# A Minibinder on the Surface of a DinB Family Protein

The surface covered by this binder belongs to a DinB family protein from Bacteroidota. It combined a proline-containing loop, the faces of neighboring helices and a patch bearing acidic side chains. The binder was a helical protein of 64 residues. All structures and outcomes were computed, not measured, so each effect on binding should be read as a prediction.

Target sequence: MTQHFKYLRTIRANLLKASDNLSLEELNKIPQGFNNNMIWNLGHIVSTYNNLIYKLSGLPGHVDPSFVQRYQKGSAPDPKTPVGQADVDYIKNSITQFVDLTEDDYESGAFDSFKEYQTSFGVILQSVEDAIIFNNVHEGLHLGYTMALKKAVRA

Starting binder sequence: VDLEAFEELLEEYGPEFQRVYKGDPELRAAFASAKSPFSPEYPEAYQALYRKYRARRRRRRRRQ

Structure prediction before any mutation:
């Protein structure tokens, strides 16, 4: 599993790099042809990580349930309520901090049960290992999406 | 924040998370004083609860 945690750290570093030079206005912008924005994608990977690895394992996640609801699959940015700098900082800190905690939890045997889950990709998750591996695919997809968003925001 | 609704949600996270919350009046006060789940005080209170929970879990695992 060590290599999967190494990949996740790399993916998250690149997600942060894609967002680092964007202003608060740019982070909130929904470019033409897109259905969401940069900051929503950063919140979404935190929300999905929390659900796939912790919630399906019957464990408390690293972020509160209202955060999860705000950024979960099927949600969208509200143009009338842009995300503020405090929320941006919270999302970025969550991205930075929680991979090491998950690796520690895995190595210490904290994941002792898992609720089987069918993803919208058609992949069935039967273990926390499946969830960690699939989560890397999902965050990689969003990395590609954020790179397109950044280009569109700056066009 | 509606503490009754929040405390019902905590039941999903198992007994250790609930014991940490119920055993710390300052955590309950922090959640009570947050105006909504979207106010800055709410995620801060959650992170305080989460860190205390993790510290308690680490102590139990070292003893085993």
């Amino acid at each position: 599993m060590t290599q999967h945690f190494k990949y996740l750290r790399t993916i998250r570093a690149n997600l942060l790099k894609a967002s680092d030079n964007l202003s608060l206005e740019e982070l909130n912008k929904i470019p033409q042809g897109f259905n969401n924005n940069m900051i929503w994608n950063l919140g979404h990977i935190v929300s999905t990580y929390n659900n796939l690895i912790y919630k399906l394992s019957g464990l408390p996640g690293h972020v509160d349930p209202s955060f999860v609801q705000r950024y979960q699959k099927g949600s969208a940015p509200d143009p009338k309520t842009p995300v503020g700098q405090a929320d941006v900082d919270y999302i970025k800190n969550s991205i930075t901090q929680f991979v090491d905690l998950t690796e520690d939890d895995y190595e210490s045997g904290a994941f002792d049960s898992f609720k089987e889950y069918q993803t919208s990709f058609g992949v069935i998750l039967q273990s926390v290992e499946d969830a960690i591996i699939f989560n890397n695919v999902h965050e990689g997809l969003h990395l590609g999406y954020t790179m397109a968003l950044k280009k569109a925001v700056r066009a | 924040v509606d503490l009754e609704a929040f405390e019902e949600l905590l039941e999903e996270y198992g007994p250790e998370f609930q014991r940490v919350y119920k055993g710390d009046p300052e955590l309950r006060a922090a959640f009570a004083s947050a105006k909504s789940p979207f106010s800055p005080e709410y995620p801060e209170a959650y992170q305080a609860l989460y860190r205390k929970y993790r510290a308690r879990r680490r102590r139990r695992r070292r003893r085993q």

Initially, binder helix 4 ran from target Y90, past the P60–D64 loop, to target D105 and S108. Binder Y13 in helix 1 and F17 in helix 2 also rested on target P60. Each step mutated the best design so far, called the parent sequence, and was compared with it.

## Helix 4 and the preceding loop

Step 1 combined Q47F, R54A and R61Y in helix 4, and predicted affinity was lower. Q47 had hydrogen-bonded to target Y90 and the H62 backbone, R54 had formed a salt bridge with target D105, and R61 had bonded to the target backbone at S108 and G109. The variant could not be placed reliably, perhaps because so much polar anchoring was removed together.

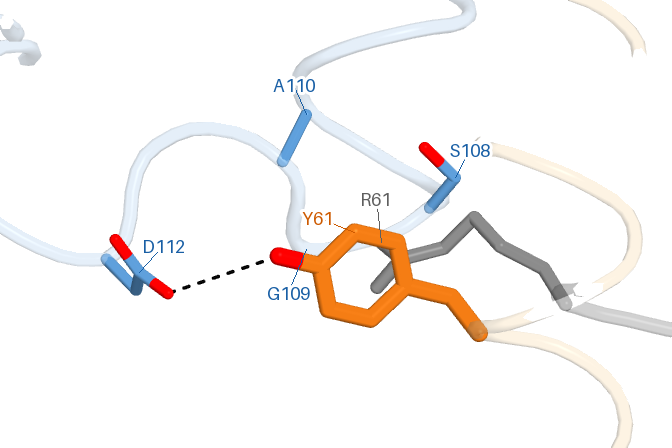
R61Y near target S108, G109 and D112, with the old side chain gray, the new one orange and target residues blue. In every panel, a dashed line is a polar contact in that particular model; the text counts only contacts that most of the models share.

In step 2, F38E and P43W were predicted to impair binding severely. Binder loop residue F38 had rested against target R70, and P43 in helix 4 against target Y90. Glutamate might have paired with the arginine, but no dependable complex emerged. Tryptophan may have been too bulky for the proline's place.

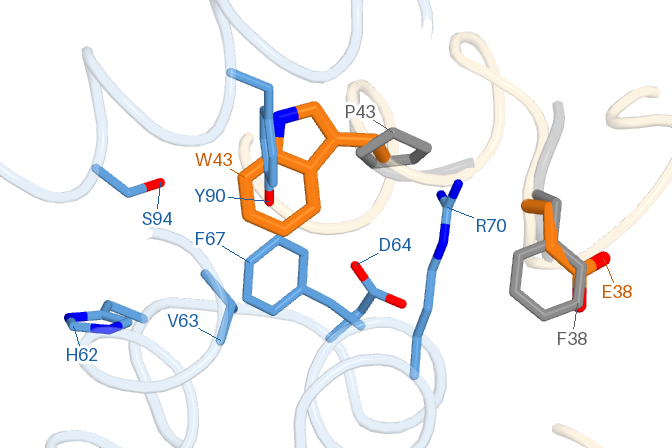
P43W and F38E near target R70 and Y90, with the variant overlaid on the parent's pose.

With Y50H, R58F and R61V in step 3, the modelled interface deteriorated. Y50 had lain against target G61 and H62, whereas R58 only grazed target L101 and D104. The variant's position was uncertain, but histidine offers a smaller ring, and valine cannot reproduce the side-chain hydrogen bonds of R61.

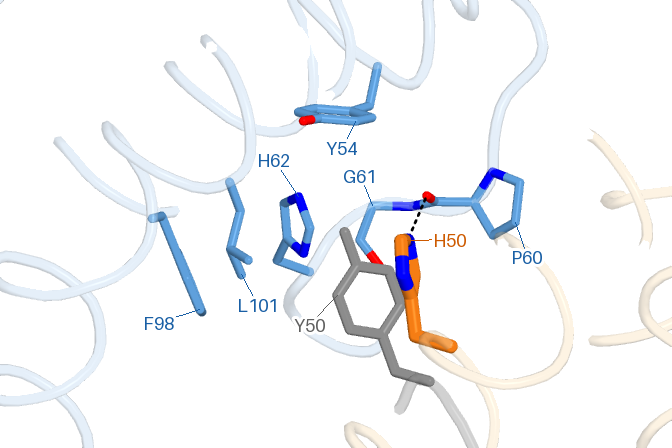
Y50H beside target P60, G61 and H62.

Step 4 introduced F38S, P43M and R57A, and predicted affinity was higher. S38 still touched target R70, M43 took over the packing on target Y90, and A57 gave up the arginine's marginal contacts. Binder P40 reached target A86, Y46 met target H62, and Q47 gained a hydrogen bond to target S94, although R61 stopped packing on target S108. Flexible methionine may have suited the aromatic surface, but its contribution was not isolated. This variant became the parent sequence.

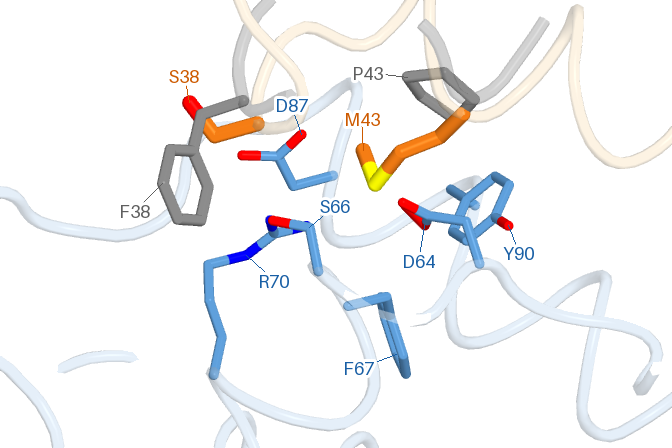
P43M and F38S near target R70, D87 and Y90.

## The middle of helix 4

The A48L and Y50F pair in step 5 was computed to be strongly unfavorable. A48 had made no lasting contact, while Y50 had packed against target G61, H62 and F98. Phenylalanine keeps the ring but lacks the hydroxyl. No convincing pose was found, and the parent's contacts did not explain so large an effect.

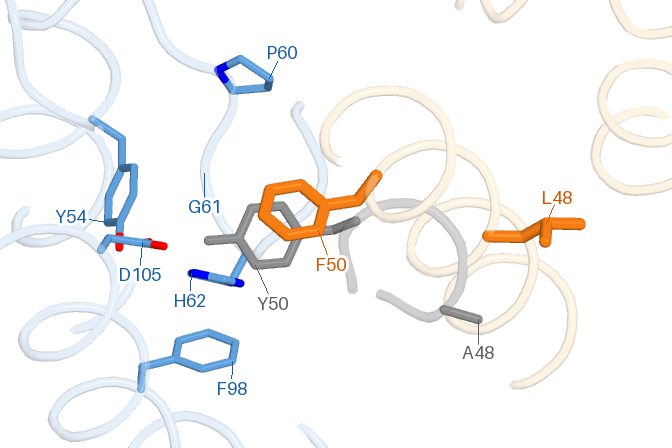
Y50F and A48L, with target G61, H62, F98 and D105.

Step 6 joined Y50F to A57R and R61K, and predicted affinity was much lower. A57 had been clear of the target, while R61 had hydrogen-bonded to target S108 and packed on A110. The shorter lysine might have missed those partners, although the binder's placement was too uncertain to tell.

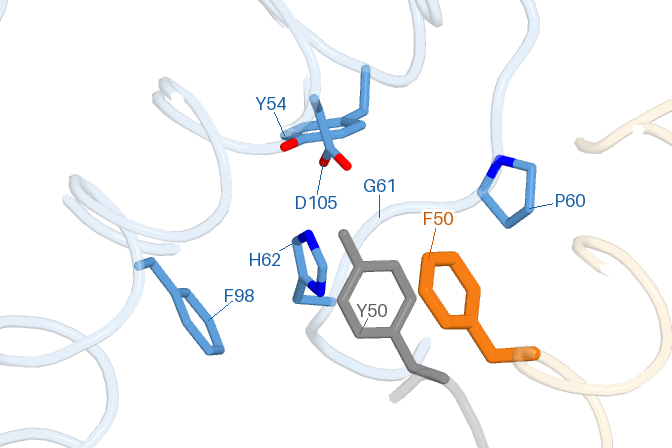
Y50F near target Y54, G61 and H62.

In step 7, A5E, Y50F and A57R were predicted to impair binding. A5 in helix 1, like A57, had no stable partner on the target, and again no trustworthy pose resulted. The recurrence of Y50F suggested that the tyrosine hydroxyl mattered, although the mutation was never tested alone.

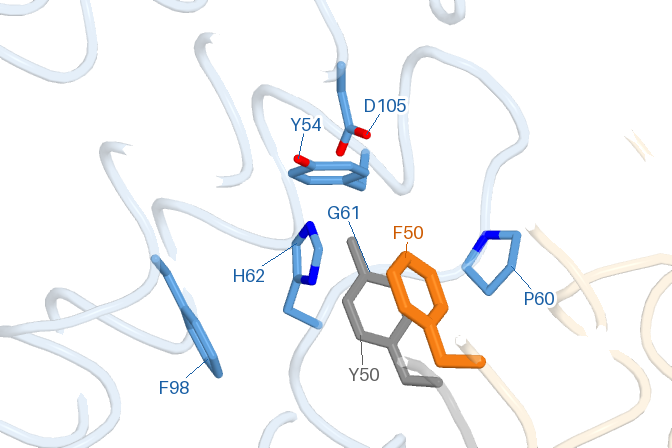
Y50F with target P60, H62 and D105.

The modelled interface deteriorated sharply with E44R and Y46M in step 8. E44 had only brushed target Y90. Y46, however, had hydrogen-bonded to the backbone of target G61 while lying across H62, V63 and D64. Methionine supplies neither a flat ring nor a hydroxyl, which may explain why no reliable complex formed in the model.

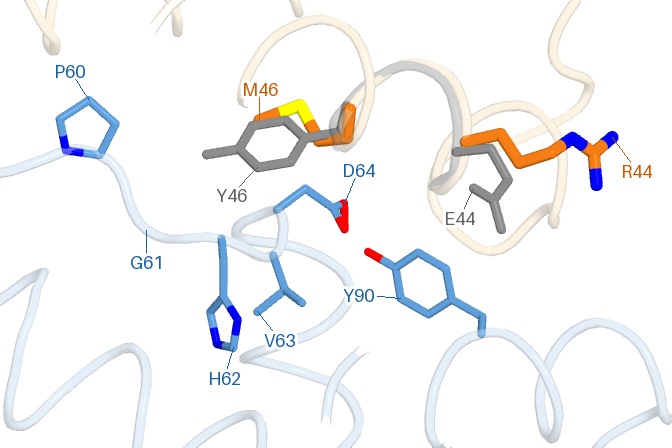
Y46M and E44R near target G61–D64 and Y90, with the variant overlaid on the parent's pose.

## Helix 1 and the acidic patch

Step 9 made L9S, R54G and R61E, a set computed to be highly unfavorable. L9 in helix 1 had packed on target P65. R54 had formed salt bridges with target D104 and D105, and R61 had engaged target S108. The variant had no secure pose. Glycine removes the salt bridges and tends to loosen helices, while glutamate brings negative charge toward an already acidic patch.

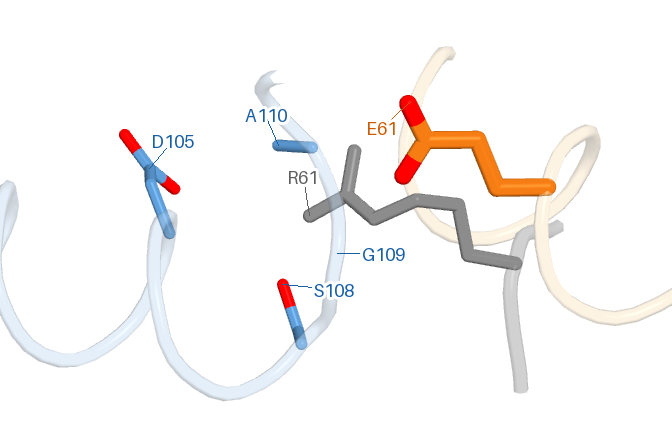
R61E near target D105, S108 and A110.

Predicted affinity was also far lower in step 10, which combined Y13W with R54G and R61E. Y13 had packed against target P60 and P65, where a larger ring might have been crowded. The complex could not be modelled with confidence, but the two arginine replacements shared with step 9 could have accounted for that, leaving tryptophan's effect unknown.

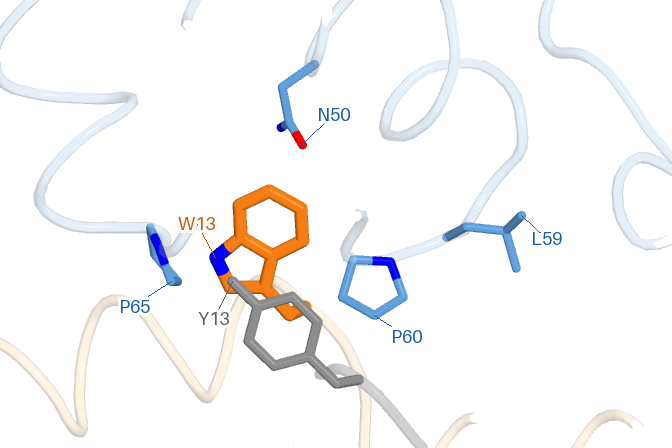
Y13W beside target N50, P60 and P65.

## The tyrosines along helix 4

In step 11, Y42F, Y46A and Q47E were predicted to impair binding greatly. Y42 had touched target D64, Y46 had covered the adjoining target loop, and Q47 had hydrogen-bonded to target Y90, S94 and the H62 backbone. Placement was unreliable. Alanine presumably left the loop uncovered, and glutamate lacks glutamine's hydrogen-bond donor.

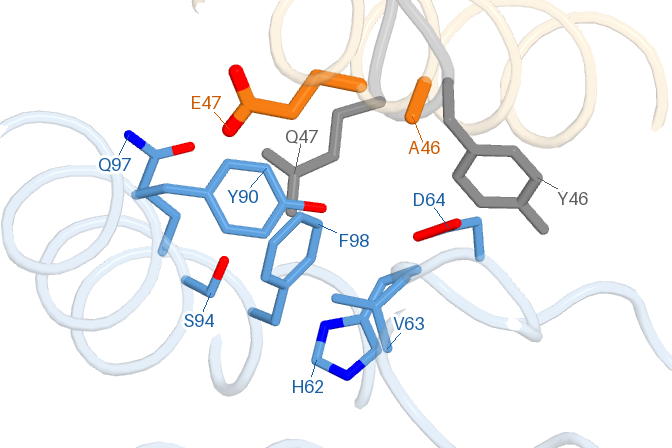
Q47E and Y46A near target H62, D64, Y90 and S94, with the variant overlaid on the parent's pose.

Step 12 brought together S38Q, Y46M and Y53M, and the modelled interface deteriorated markedly. S38 had contacted target R70, and Y53 had rested on target P60. No pose was well supported. Aromatic rings stack well on proline and peptide backbone, so losing both tyrosines was a plausible cause.

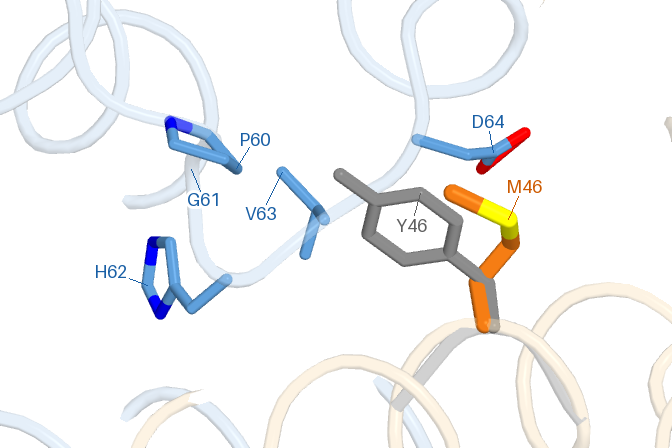
Y46M beside target G61–D64, with the variant overlaid on the parent's pose.

Y53F and R61K gave much lower predicted affinity in step 13. Both were conservative mutations, retaining the ring that had faced target P60 and the positive charge beside target S108. Even so, the variant found no dependable position. Arginine's hydrogen bonds to S108 may have been important in this parent's pose.

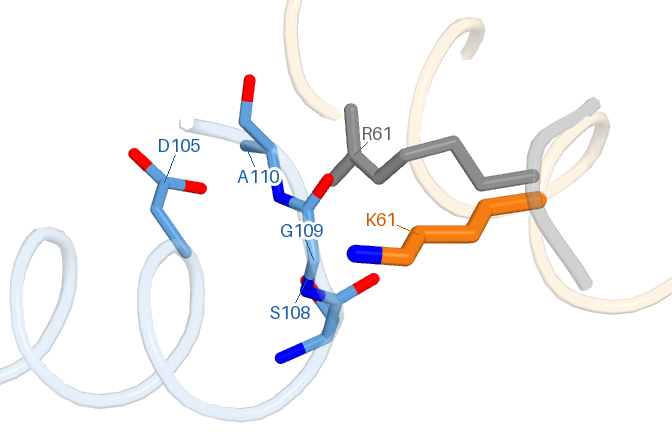
R61K near target S108 and A110, with the variant overlaid on the parent's pose.

## Around target D64 and D112

Step 14 combined L9D, P37R and A57R, and the modelled interface improved greatly. The binder shifted on the target. Loop residue 37, previously in only glancing contact, now formed a salt bridge with target D64. R57, restored to its starting identity, packed on target L59 and paired with D112. D9 kept the contact with target P65 and hydrogen-bonded to S66, despite sitting near the like-charged D64.

Binder E12 also paired with target K55, and Y13 bonded to target N50. Meanwhile, binder P40 left target A86, Y42 stopped packing on target D64, and Q47 lost its bond to the target H62 backbone. Better charge pairing probably contributed, but A57R had appeared in steps 6 and 7 without rescuing them, and no single mutation could be credited. All three were carried forward.

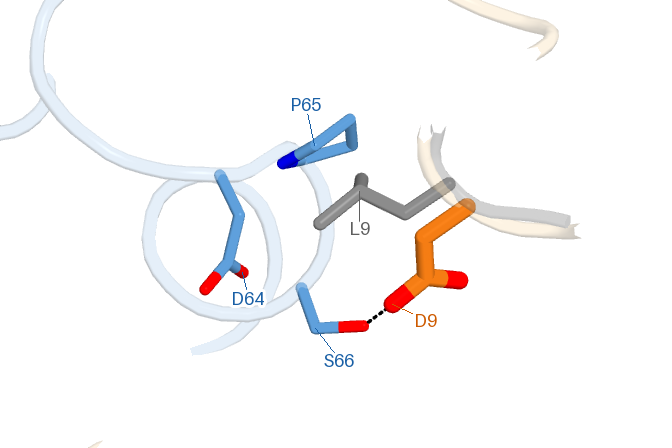
L9D beside target D64, P65 and S66, with the previous binder overlaid on the new pose.

In step 15, R37N and Y46E were computed to be very unfavorable. Neutral asparagine could not preserve the salt bridge to target D64, and glutamate replaced the ring covering target H62–D64 with a negative charge. Repulsion from D64 was a likely problem, though the variant's pose remained unresolved.

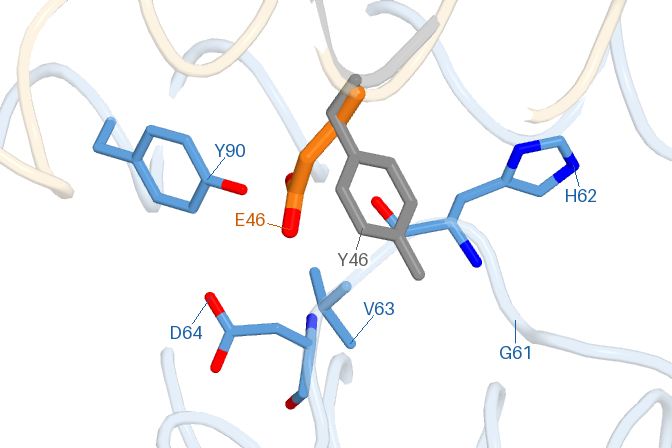
Y46E near target G61–D64, with the variant overlaid on the parent's pose.

Step 16 repeated Y53F and R61K on the newer parent sequence, and predicted affinity was higher. F53 retained target P60 and added L59, both nonpolar partners. K61 kept the salt bridge that R61 now made with target D112 and added a hydrogen bond to the target G109 backbone. Binder Y46 also gained a bond to the target V63 backbone.

The contrast with step 13 suggested that the pose determined what position 61 needed: lysine could stand in for arginine once the partner was a carboxylate. This variant became the parent sequence.

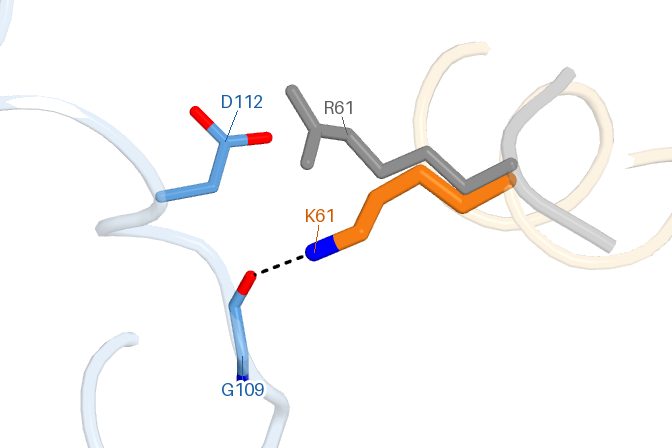
R61K beside target G109 and D112.

## Polar contacts and packing along the target loop

With Y42F, Y50F and R54L in step 17, the modelled interface deteriorated substantially. F42 touched target D64 but lost the tyrosine's hydrogen bond. F50 packed broadly on target Y54 and L59–H62 but no longer bonded to D105. L54 made only faint contact, forfeiting the salt bridge to target D105 and the hydrogen bond to S108. Binder Q47 gained contact with target H62, while D9 lost target S66. The added packing apparently did not compensate for the missing polar interactions.

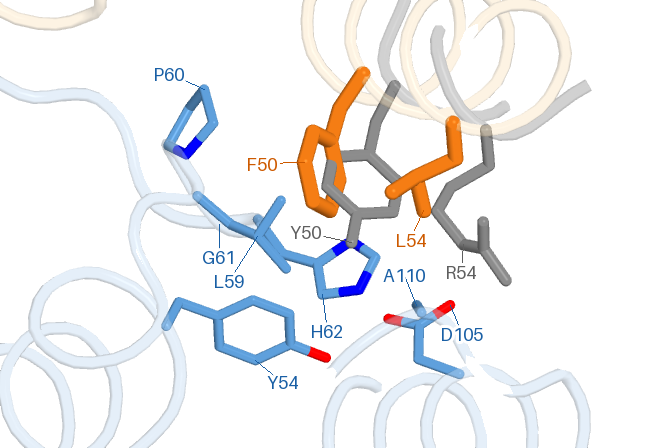
Y50F and R54L near target L59, P60, H62 and D105.

Step 18 introduced Q47R and F53K, which were predicted to impair binding strongly. Q47 had by then been hydrogen-bonded to target Q97, and F53 had covered target L59 and P60. No credible pose emerged. Arginine may have been too long for its site, and lysine's charge was probably ill suited to the nonpolar patch.

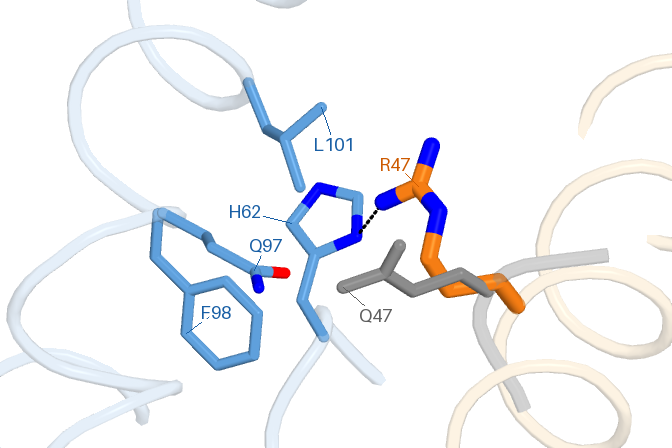
Q47R near target H62, Q97 and F98.

Predicted affinity was far lower with F17W and K61Y in step 19. W17 in helix 2 still packed on target P60. Y61 merely rested on target G109, losing the backbone hydrogen bond and the salt bridge to D112. Binder D9 also lost a bond to target S66, and Y50 lost target P60. The missing charge was a plausible cause, although the larger ring at position 17 may have contributed.

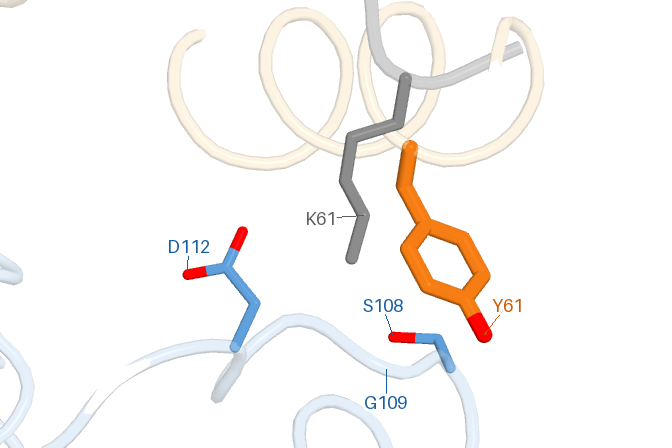
K61Y near target S108, G109 and D112.

## What the target surface favored

The best design came from step 16. It carried L9D, P37R, F38S, P43M, Y53F and R61K, had a confidently modelled interface, and was predicted to bind far better than the starting design.

Final binder sequence: VDLEAFEEDLEEYGPEFQRVYKGDPELRAAFASAKSRSSPEYMEAYQALYRKFRARRRRRKRRQ

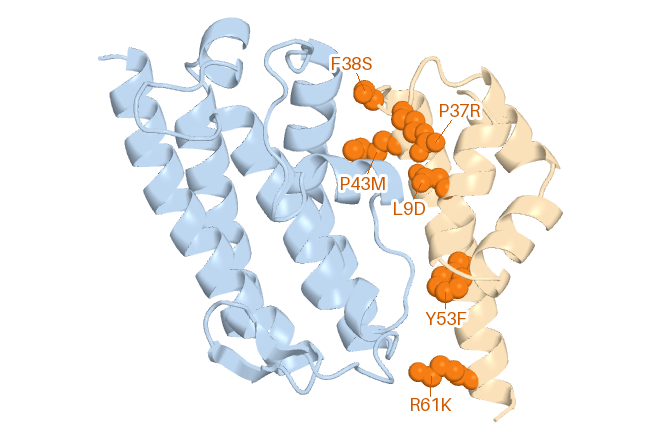
The final complex, with the target pale blue, the binder pale orange and side chains that differ from the start shown as orange spheres.

The predictions favored aromatic cover over the target's L59–P65 loop, supplied by binder Y13, F17, Y46, Y50 and F53. Hydroxyl groups appeared valuable where they had partners: binder Y46 with the target G61 and V63 backbone, Y50 with target D105, and Y42 with target D64. At position 53, a plain phenyl ring sufficed in the final pose.

Around these rings, the models favored positive side chains facing target aspartates, with binder R37 at D64, R54 at D105, and R57 and K61 at D112. Small polar binder residues suited the edges, D9 at target S66 and S38 at target D87. Binder M43 provided flexible packing on target Y90, and Q47 a neutral amide for target Q97.

Because mutations came in groups, these preferences remained inferences. The predictions argued against removing the rings at binder positions 46 and 53, replacing Y50 or Q47, or putting neutral or acidic residues at 54 and 61. Even conservative replacements were favored only when they suited the pose of the parent sequence.